# Antibody design against a MarR family regulator from Actinomycetota

The target, a MarR family transcriptional regulator: MTIASNTFGTALIGQTEKALNAILERQLAGTGVTEPQWVTLTLAVVGGGDLDRDELVGRVGAATRFSPAAVRERIGELSAAGLLRDGGDGRIQVTDEGRARFTQVRAAIGPITERLWGDLPVEDLAAAGRVLAVVLDRAHGELADA

The starting antibody Fv, numbered sequentially along each chain: VH: QVQLKESGPGLVAPSQSLSITCTVSGFSLTDHSVNWVRQPPGKGLEWLGMIGLRGSTSYNSALKSRLSISKDNSKSQVFLKMNSLHTDDTARYYCARRKNAGLDYWGQGTTLTVSS VL: DIQMTQSPASLSASVGETVTITCRASGNIGVNLAWYQQKQGKSPQLLVYYYVALADGVPSRFSGSGSGTQYSLKINSLQPEDFGSYYCQHSTSYRSTFGGGTKLEIK

The predicted pose of the binder on its target:
Amino acid sequence: MTIASNTFGTALIGQTEKALNAILERQLAGTGVTEPQWVTLTLAVVGGGDLDRDELVGRVGAATRFSPAAVRERIGELSAAGLLRDGGDGRIQVTDEGRARFTQVRAAIGPITERLWGDLPVEDLAAAGRVLAVVLDRAHGELADA
Amino acid sequence: QVQLKESGPGLVAPSQSLSITCTVSGFSLTDHSVNWVRQPPGKGLEWLGMIGLRGSTSYNSALKSRLSISKDNSKSQVFLKMNSLHTDDTARYYCARRKNAGLDYWGQGTTLTVSS
Amino acid sequence: DIQMTQSPASLSASVGETVTITCRASGNIGVNLAWYQQKQGKSPQLLVYYYVALADGVPSRFSGSGSGTQYSLKINSLQPEDFGSYYCQHSTSYRSTFGGGTKLEIK
């Protein structure tokens, strides 16, 4: 099947995501962190490293479409690995080792993303991001409709 | 060892053009983008623009009409050109290598004075 | 364009004190935040990239953190060599903005 598509659509979006995810999984190999755990750790770090557990579960669910139970299992695995910890009062915290692991993986990914889109025109990247954000928001609405 | 060095004219009259050359060593211009930053006397840092691995460029939107960045990979040189100079362009001009969303190596900078 | 509001503009402190410098981004920049130190008469030097990662050779008394659009650089137990100017920077592969800077002076 020829994916001849510079045409915006689900085929191009899906193939792009699959290729980017395969690259990410290659970089995660040997780190002890799976892709779902990586998304969970990333959102915990980006969320400030100390946040409400239920909020983290919601953010990860929105990003991954995993059930709340599946996300809580990833949080438990990261806690057992010493990358997250219970902060009390329903809080979850990123440990120093969790931040170090985040930095390690980001440092491996950074040069790759630079090669992938670092020199693309700024107007094109901004437009693509804007359009994808709108489509994503609308897709969440479709999933929530009655 | 990674090094960058800027070379420029030092003093230029208003309305003229500036050319600064950044000569790099210890890395390839096909592996890292190079950014240009300036600093007026006693003031902060201002990003001017960049040139990427494959030669694409991006510029500070306020200065875009006057800036041009190019490079010669085989000579390990990056060029900054700025037209229509005025006294507010007086500054120290740096080139710097970008890695992991940071500018990890900087040249020592070259001073440009724009004076009538 | 993203604007970076850095505070304070100047700060006086004694050797041994702990200080915090902050930057606020006008929009979501994710992990794309770096911190630089510039000593008088010298080029800037990278301290922190991806807002939490220390550059090679940077002492562990430096740390970066952030939440939402707020980012901080913390310097524990100030040493004489830490006095100078500090800048945050938002940097993507296609756009960059520096904060206005913080001058850290010996009290």

Every structure and binding outcome here is a computed prediction, with no laboratory measurement behind it.

## The second loop of each chain

The first step replaces heavy-chain Ser56, in CDR-H2, with Tyr, and predicted affinity falls. The serine sits against target Asp119 and hydrogen bonds to its backbone. With tyrosine the complex cannot be modelled reliably, though a large ring may simply not fit so close to the target's loop. The starting sequence remains the working design.

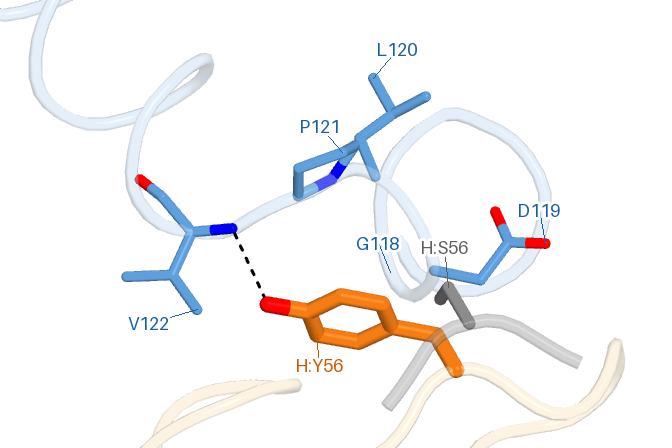
Heavy-chain Ser56 to Tyr near target Asp119, with the old side chain gray, the new one orange and target residues blue. Dashes in these pictures mark polar contacts in a single prediction; the text follows the consensus of the predictions, so the two can differ.

Changing light-chain Ala53 to Lys, in CDR-L2, is predicted to be harmful. Alanine rests on target Thr103, while the lysine variant has no dependable placement. A long, positive side chain may be unwelcome on a helix that already carries target Arg99 and Arg106. Alanine stays.

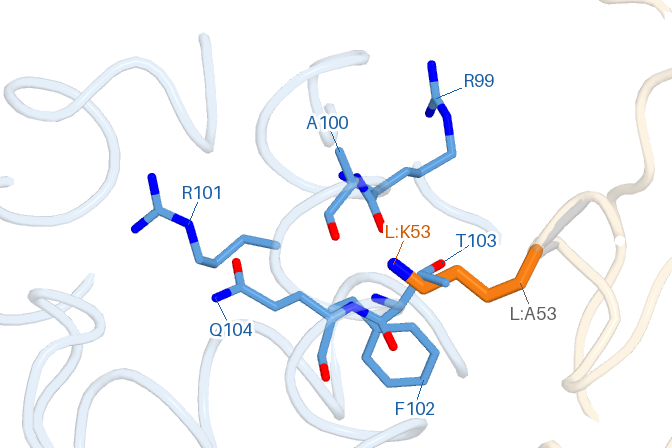
Light-chain Ala53 to Lys, overlaid on the earlier design's pose, beside target residues Arg99 through Gln104.

## The light chain around target Arg106

With light-chain Gly30 to Asp, in CDR-L1, computed binding goes up. Glycine makes no lasting contact with the target, whereas aspartate forms a salt bridge with target Arg106. Giving that positive charge a negative partner is the likely benefit, and Asp30 joins the working design.

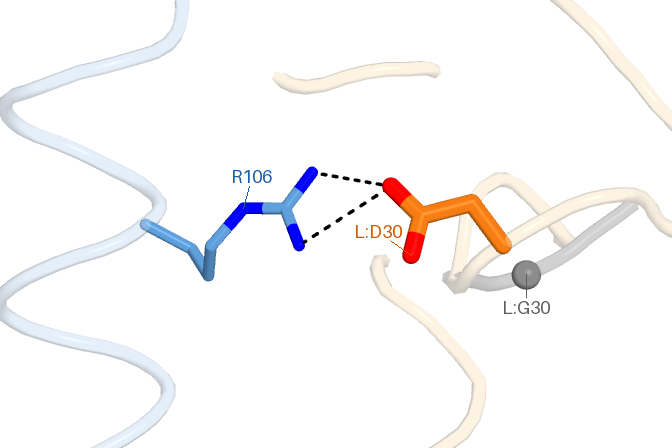
Light-chain Gly30 to Asp, shown with target Arg106.

The next step pairs light-chain Val31 to Thr with light-chain Tyr49 to His, and predicted affinity drops. Valine lies against target Phe102; threonine instead touches target Val46 and hydrogen bonds to Arg106. In the framework, histidine only grazes target Thr103, where tyrosine made firm contact.

Light-chain Asn32 also gains a hydrogen bond to target Arg106, but the Asp30 salt bridge disappears. The new bonds may be poor payment for the lost packing and charge pairing. Neither replacement is kept.

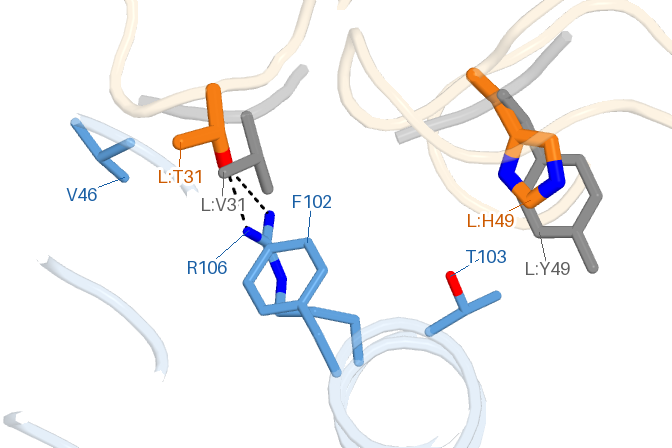
Light-chain Val31 to Thr and Tyr49 to His, with target Val46, Phe102, Thr103 and Arg106.

## The target's loop and the neighbouring helices

Light-chain Arg95 to Leu, in CDR-L3, is predicted to be harmless but brings no gain. Neither side chain holds a steady contact with the target, which probably explains why trading a charge for a hydrocarbon matters so little. The working design keeps arginine.

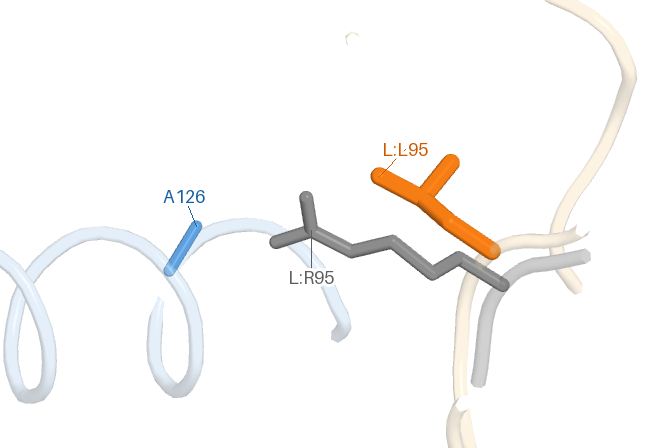
Light-chain Arg95 to Leu, shown with target Ala126.

When heavy-chain Arg54 becomes Leu and light-chain Tyr49 becomes Lys, computed binding goes down sharply. Arg54 forms a salt bridge with target Asp119 and a hydrogen bond to the backbone of target Arg115, and a leucine side chain can do neither. Lysine, meanwhile, removes the ring that rests on target Thr103 and adds positive charge near an arginine-bearing helix.

The variant yields no trustworthy model of the complex, and either replacement could be responsible. Both are discarded.

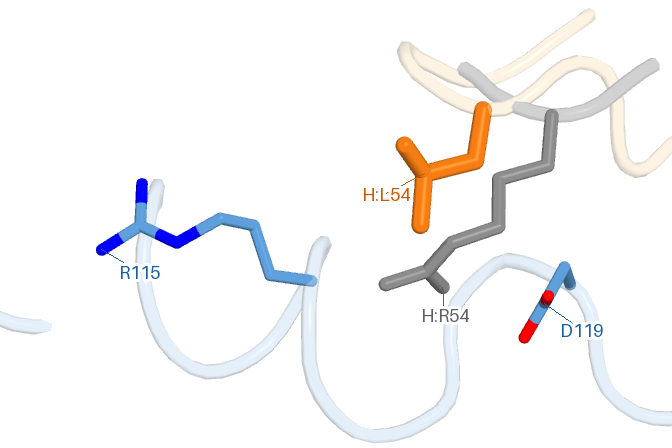
Heavy-chain Arg54 to Leu, with target Arg115 and Asp119.

## The patch around target Phe102

Light-chain Asn32 to Asp and light-chain Val52 to Phe come next, and predicted affinity rises substantially. Residue 32 only brushes target Arg106 before and after, although it now puts a negative charge nearby. Valine at 52 reaches only target Phe102, while phenylalanine spreads across Val45, Arg99 and Phe102.

Other light-chain residues settle in too: Val31 meets target Val46, Tyr50 meets Thr103, and Ser67 meets Gly47. Light-chain Ala53 leaves target Thr103, and heavy-chain Arg98 loses its salt bridge with target Glu114. Fuller coverage of a largely hydrophobic patch is a plausible reason for the gain, but the aspartate may contribute as well. Both replacements are carried forward.

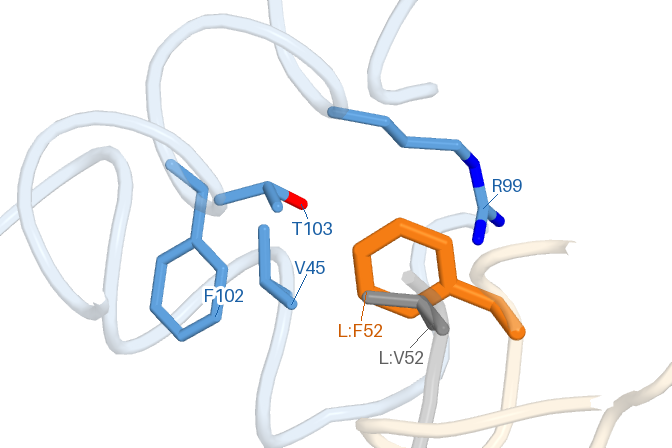
Light-chain Val52 to Phe, with target Val45, Arg99, Phe102 and Thr103.

Combining heavy-chain Leu53 to His with light-chain Val31 to Gln is predicted to be harmful. Histidine keeps leucine's contact with target Glu114 and adds a hydrogen bond to it. Glutamine still touches target Phe102 but gives up Val46.

Light-chain Tyr50 picks up target Phe102, and light-chain Asp30 moves against target Val46, losing its salt bridge with Arg106. As with threonine earlier, a polar residue at 31 accompanies the loss of that bridge, though neither is tested alone. The pair is dropped.

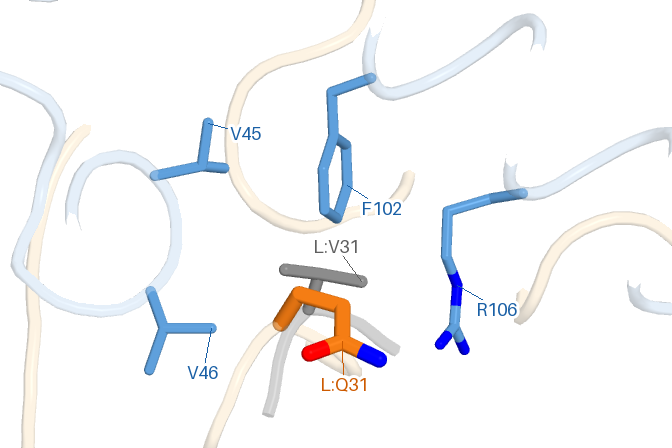
Light-chain Val31 to Gln, with target Val45, Val46, Phe102 and Arg106.

## The target surface from Glu114 to Leu125

Computed binding holds about level with light-chain Asp30 to Asn and light-chain Tyr94 to Thr. Asparagine only skims target Val46 and Arg106, but light-chain Asp32 takes over the salt bridge, which may cushion the loss. In CDR-L3, threonine keeps tyrosine's contact with target Val122 and no longer reaches Leu125. The working design is unchanged.

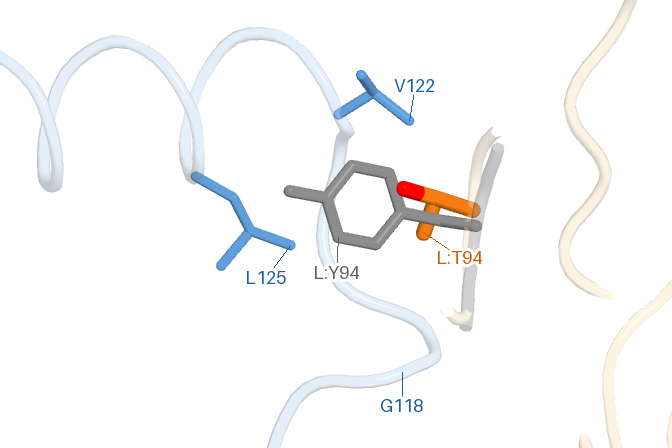
Light-chain Tyr94 to Thr, with target Gly118, Val122 and Leu125.

Heavy-chain Ser56 to Gly, together with light-chain Tyr94 to Gln, raises predicted affinity. In the working design, serine lies against target Asp119 and hydrogen bonds to the backbone of Gly118. With glycine there, heavy-chain residues 54, 55 and 56 all hydrogen bond to target Asp119 through their own backbone, and heavy-chain Leu53 rests on target Arg115. Removing the side chain seems to let the loop cradle the aspartate, which would also fit tyrosine's poor showing at 56.

Glutamine at 94 preserves the contacts with target Val122 and Leu125, adds one with Gly118, and hydrogen bonds to the backbone of Trp117 and Gly118. Either replacement could account for the improvement, and both enter the working design.

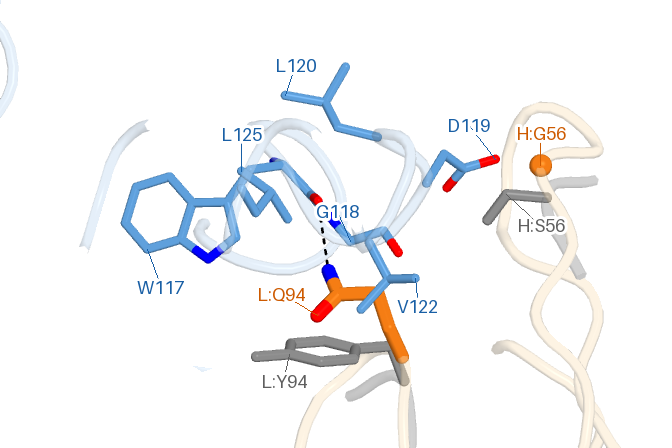
Light-chain Tyr94 to Gln and heavy-chain Ser56 to Gly, with target Trp117, Gly118, Asp119, Val122 and Leu125.

Light-chain Ser93 to Leu plus light-chain Gln94 to Gly makes little difference to computed binding. Serine hydrogen bonds to target Glu114 and touches Gly118; leucine trades the bond for broader contact with Thr113, Glu114 and Gly118. Glycine sheds glutamine's interactions and is left just grazing target Val122. The extra packing may offset that loss, or glutamine may matter less than its contacts suggest. Neither is adopted.

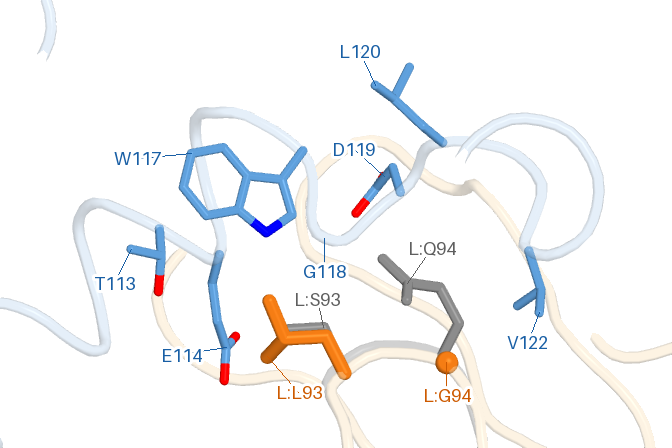
Light-chain Gln94 to Gly and Ser93 to Leu, with target Thr113, Glu114, Trp117, Gly118 and Val122.

## CDR-H2 and the light-chain loops

Predicted affinity falls when heavy-chain Leu53 becomes Ile and light-chain Phe52 returns to Val. Isoleucine touches target Glu114 and Arg115 just as leucine does. Valine, however, reaches only target Arg99, leaving Val45 and Phe102, and light-chain Ala53 displaces Tyr50 as a contact for target Thr103. The missing ring is the likelier cause, although isoleucine's different branching could also count. Leucine and phenylalanine stay.

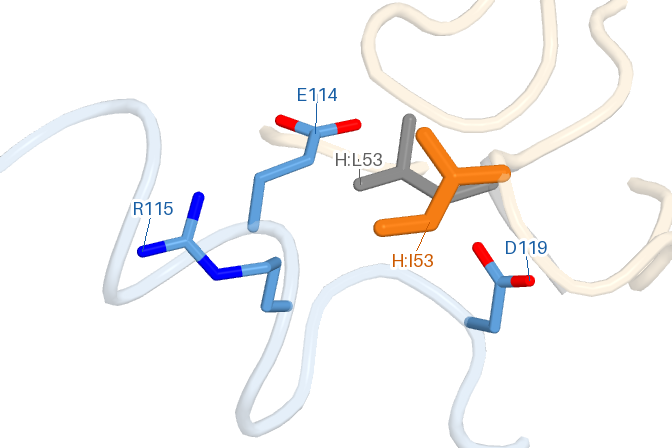
Heavy-chain Leu53 to Ile, with target Glu114, Arg115 and Asp119.

On its own, light-chain Asp30 to Thr is predicted to be neutral. Threonine sits against target Val46, and light-chain Asp32 again inherits the salt bridge with target Arg106. Heavy-chain Lys64 loses its bridge to target Glu123 at no evident net cost. It appears that either aspartate can serve the arginine. The working design retains Asp30.

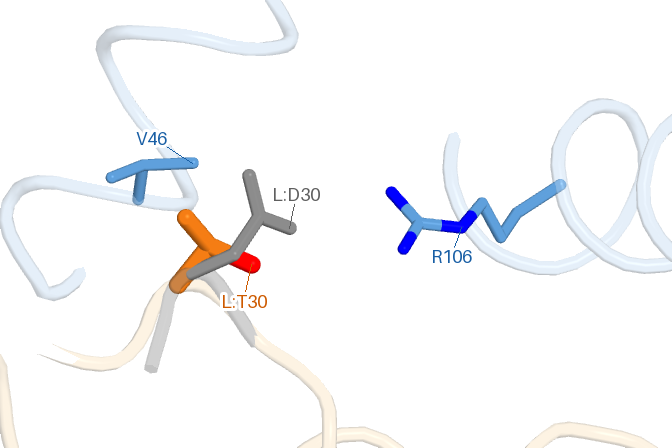
Light-chain Asp30 to Thr, with target Val46 and Arg106.

With heavy-chain Leu53 to Tyr and heavy-chain Asn100 to Leu, computed binding goes down. Tyrosine extends leucine's contacts with target Glu114 and Arg115 to Pro111, while residue 100, in CDR-H3, rests on target Ala107 either way. Heavy-chain Arg54 gains a salt bridge with target Asp119, and light-chain Tyr50 reaches target Phe102.

However, the backbone hydrogen bonds from heavy-chain residues 54 to 56 to target Asp119 all vanish. The bulkier ring may push the loop out of position, at a cost the new contacts do not cover. Both replacements are set aside.

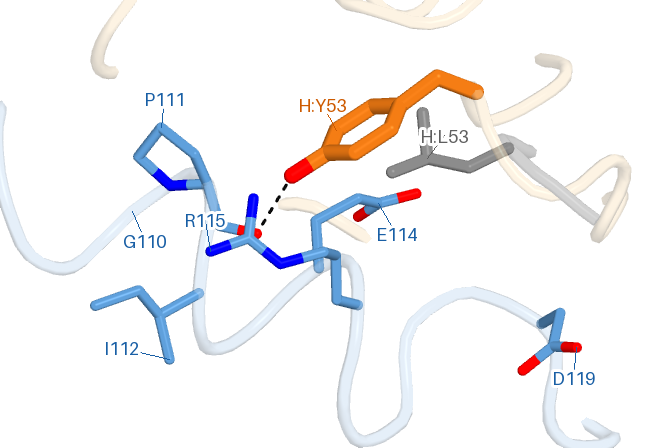
Heavy-chain Leu53 to Tyr, with target Pro111, Glu114, Arg115 and Asp119.

Light-chain Gln94 to Lys with light-chain Arg95 to Leu leaves predicted affinity about where it was. Lysine still covers target Val122 and Leu125, and it hydrogen bonds to the backbone of Gly118 and Leu120 where glutamine used Trp117 and Gly118. Residue 95 now touches target Val122 as either arginine or leucine.

Heavy-chain Ser58 also meets target Val122, while light-chain Ser93 lets go of target Glu114 and Gly118. One long hydrogen bond donor seems able to stand in for another at 94. The working design stays as it is.

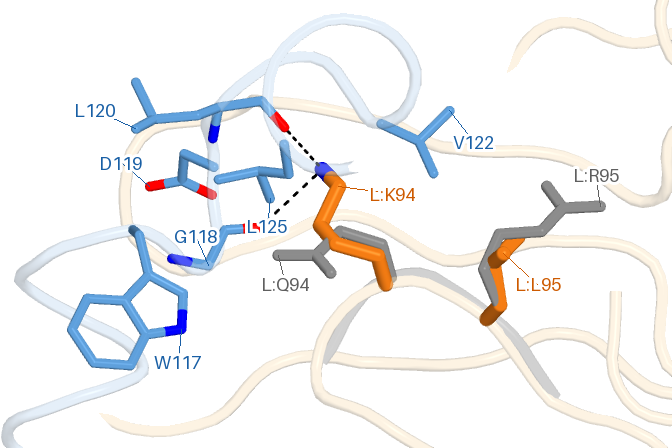
Light-chain Gln94 to Lys and Arg95 to Leu, with target Trp117, Gly118, Leu120, Val122 and Leu125.

Replacing light-chain Phe52 with Arg and light-chain Ser93 with Phe is predicted to be harmful. Arginine abandons target Val45 and Phe102 and brings its positive charge close to that of target Arg99. Phenylalanine at 93 lies across target Thr113, Glu114, Trp117 and Gly118 but cannot make serine's hydrogen bond.

Heavy-chain Ser33 gains a hydrogen bond to target Glu114, while heavy-chain Arg98 loses the salt bridge it had regained there. In the light chain, Asp32 takes target Arg106 from Asp30, and Ala53 meets target Thr103 as Tyr49 leaves it. Repulsion and lost packing at 52 offer the simplest explanation, though the ring at 93 may share the blame. Neither is kept.

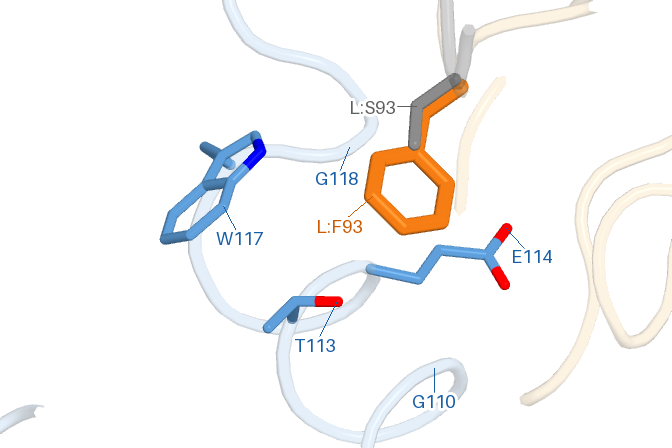
Light-chain Ser93 to Phe, with target Thr113, Glu114, Trp117 and Gly118.

## The whole interface

The best design overall carries heavy-chain Ser56 to Gly and light-chain Gly30 to Asp, Asn32 to Asp, Val52 to Phe and Tyr94 to Gln. Its predicted affinity is far above that of the start, and its interface is modelled with confidence.

Its sequence: VH: QVQLKESGPGLVAPSQSLSITCTVSGFSLTDHSVNWVRQPPGKGLEWLGMIGLRGGTSYNSALKSRLSISKDNSKSQVFLKMNSLHTDDTARYYCARRKNAGLDYWGQGTTLTVSS VL: DIQMTQSPASLSASVGETVTITCRASGNIDVDLAWYQQKQGKSPQLLVYYYFALADGVPSRFSGSGSGTQYSLKINSLQPEDFGSYYCQHSTSQRSTFGGGTKLEIK

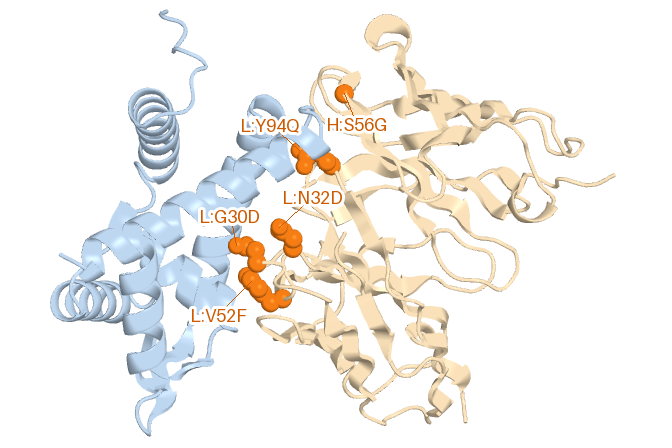
The whole final complex, with the target pale blue, the binder pale orange and side chains that differ from the start as orange spheres.

On the light chain, the predictions favor an aromatic ring at 52 to cover target Val45, Arg99 and Phe102, a small hydrophobic residue at 31, and Tyr49 against target Thr103. They also favor an acidic partner for target Arg106, supplied from position 30 or 32. Positions 94 and 95 are more forgiving, with glutamine or lysine at 94 able to reach the target's backbone.

On the heavy chain, the predictions favor Leu53, Arg54 and Gly56, a loop whose backbone can hydrogen bond to target Asp119, with Arg98 paired to target Glu114. They weigh against bulky rings at heavy-chain 53 or 56, polar replacements at light-chain 31, and positive charges at light-chain 49, 52 or 53, although most of these preferences rest on paired replacements.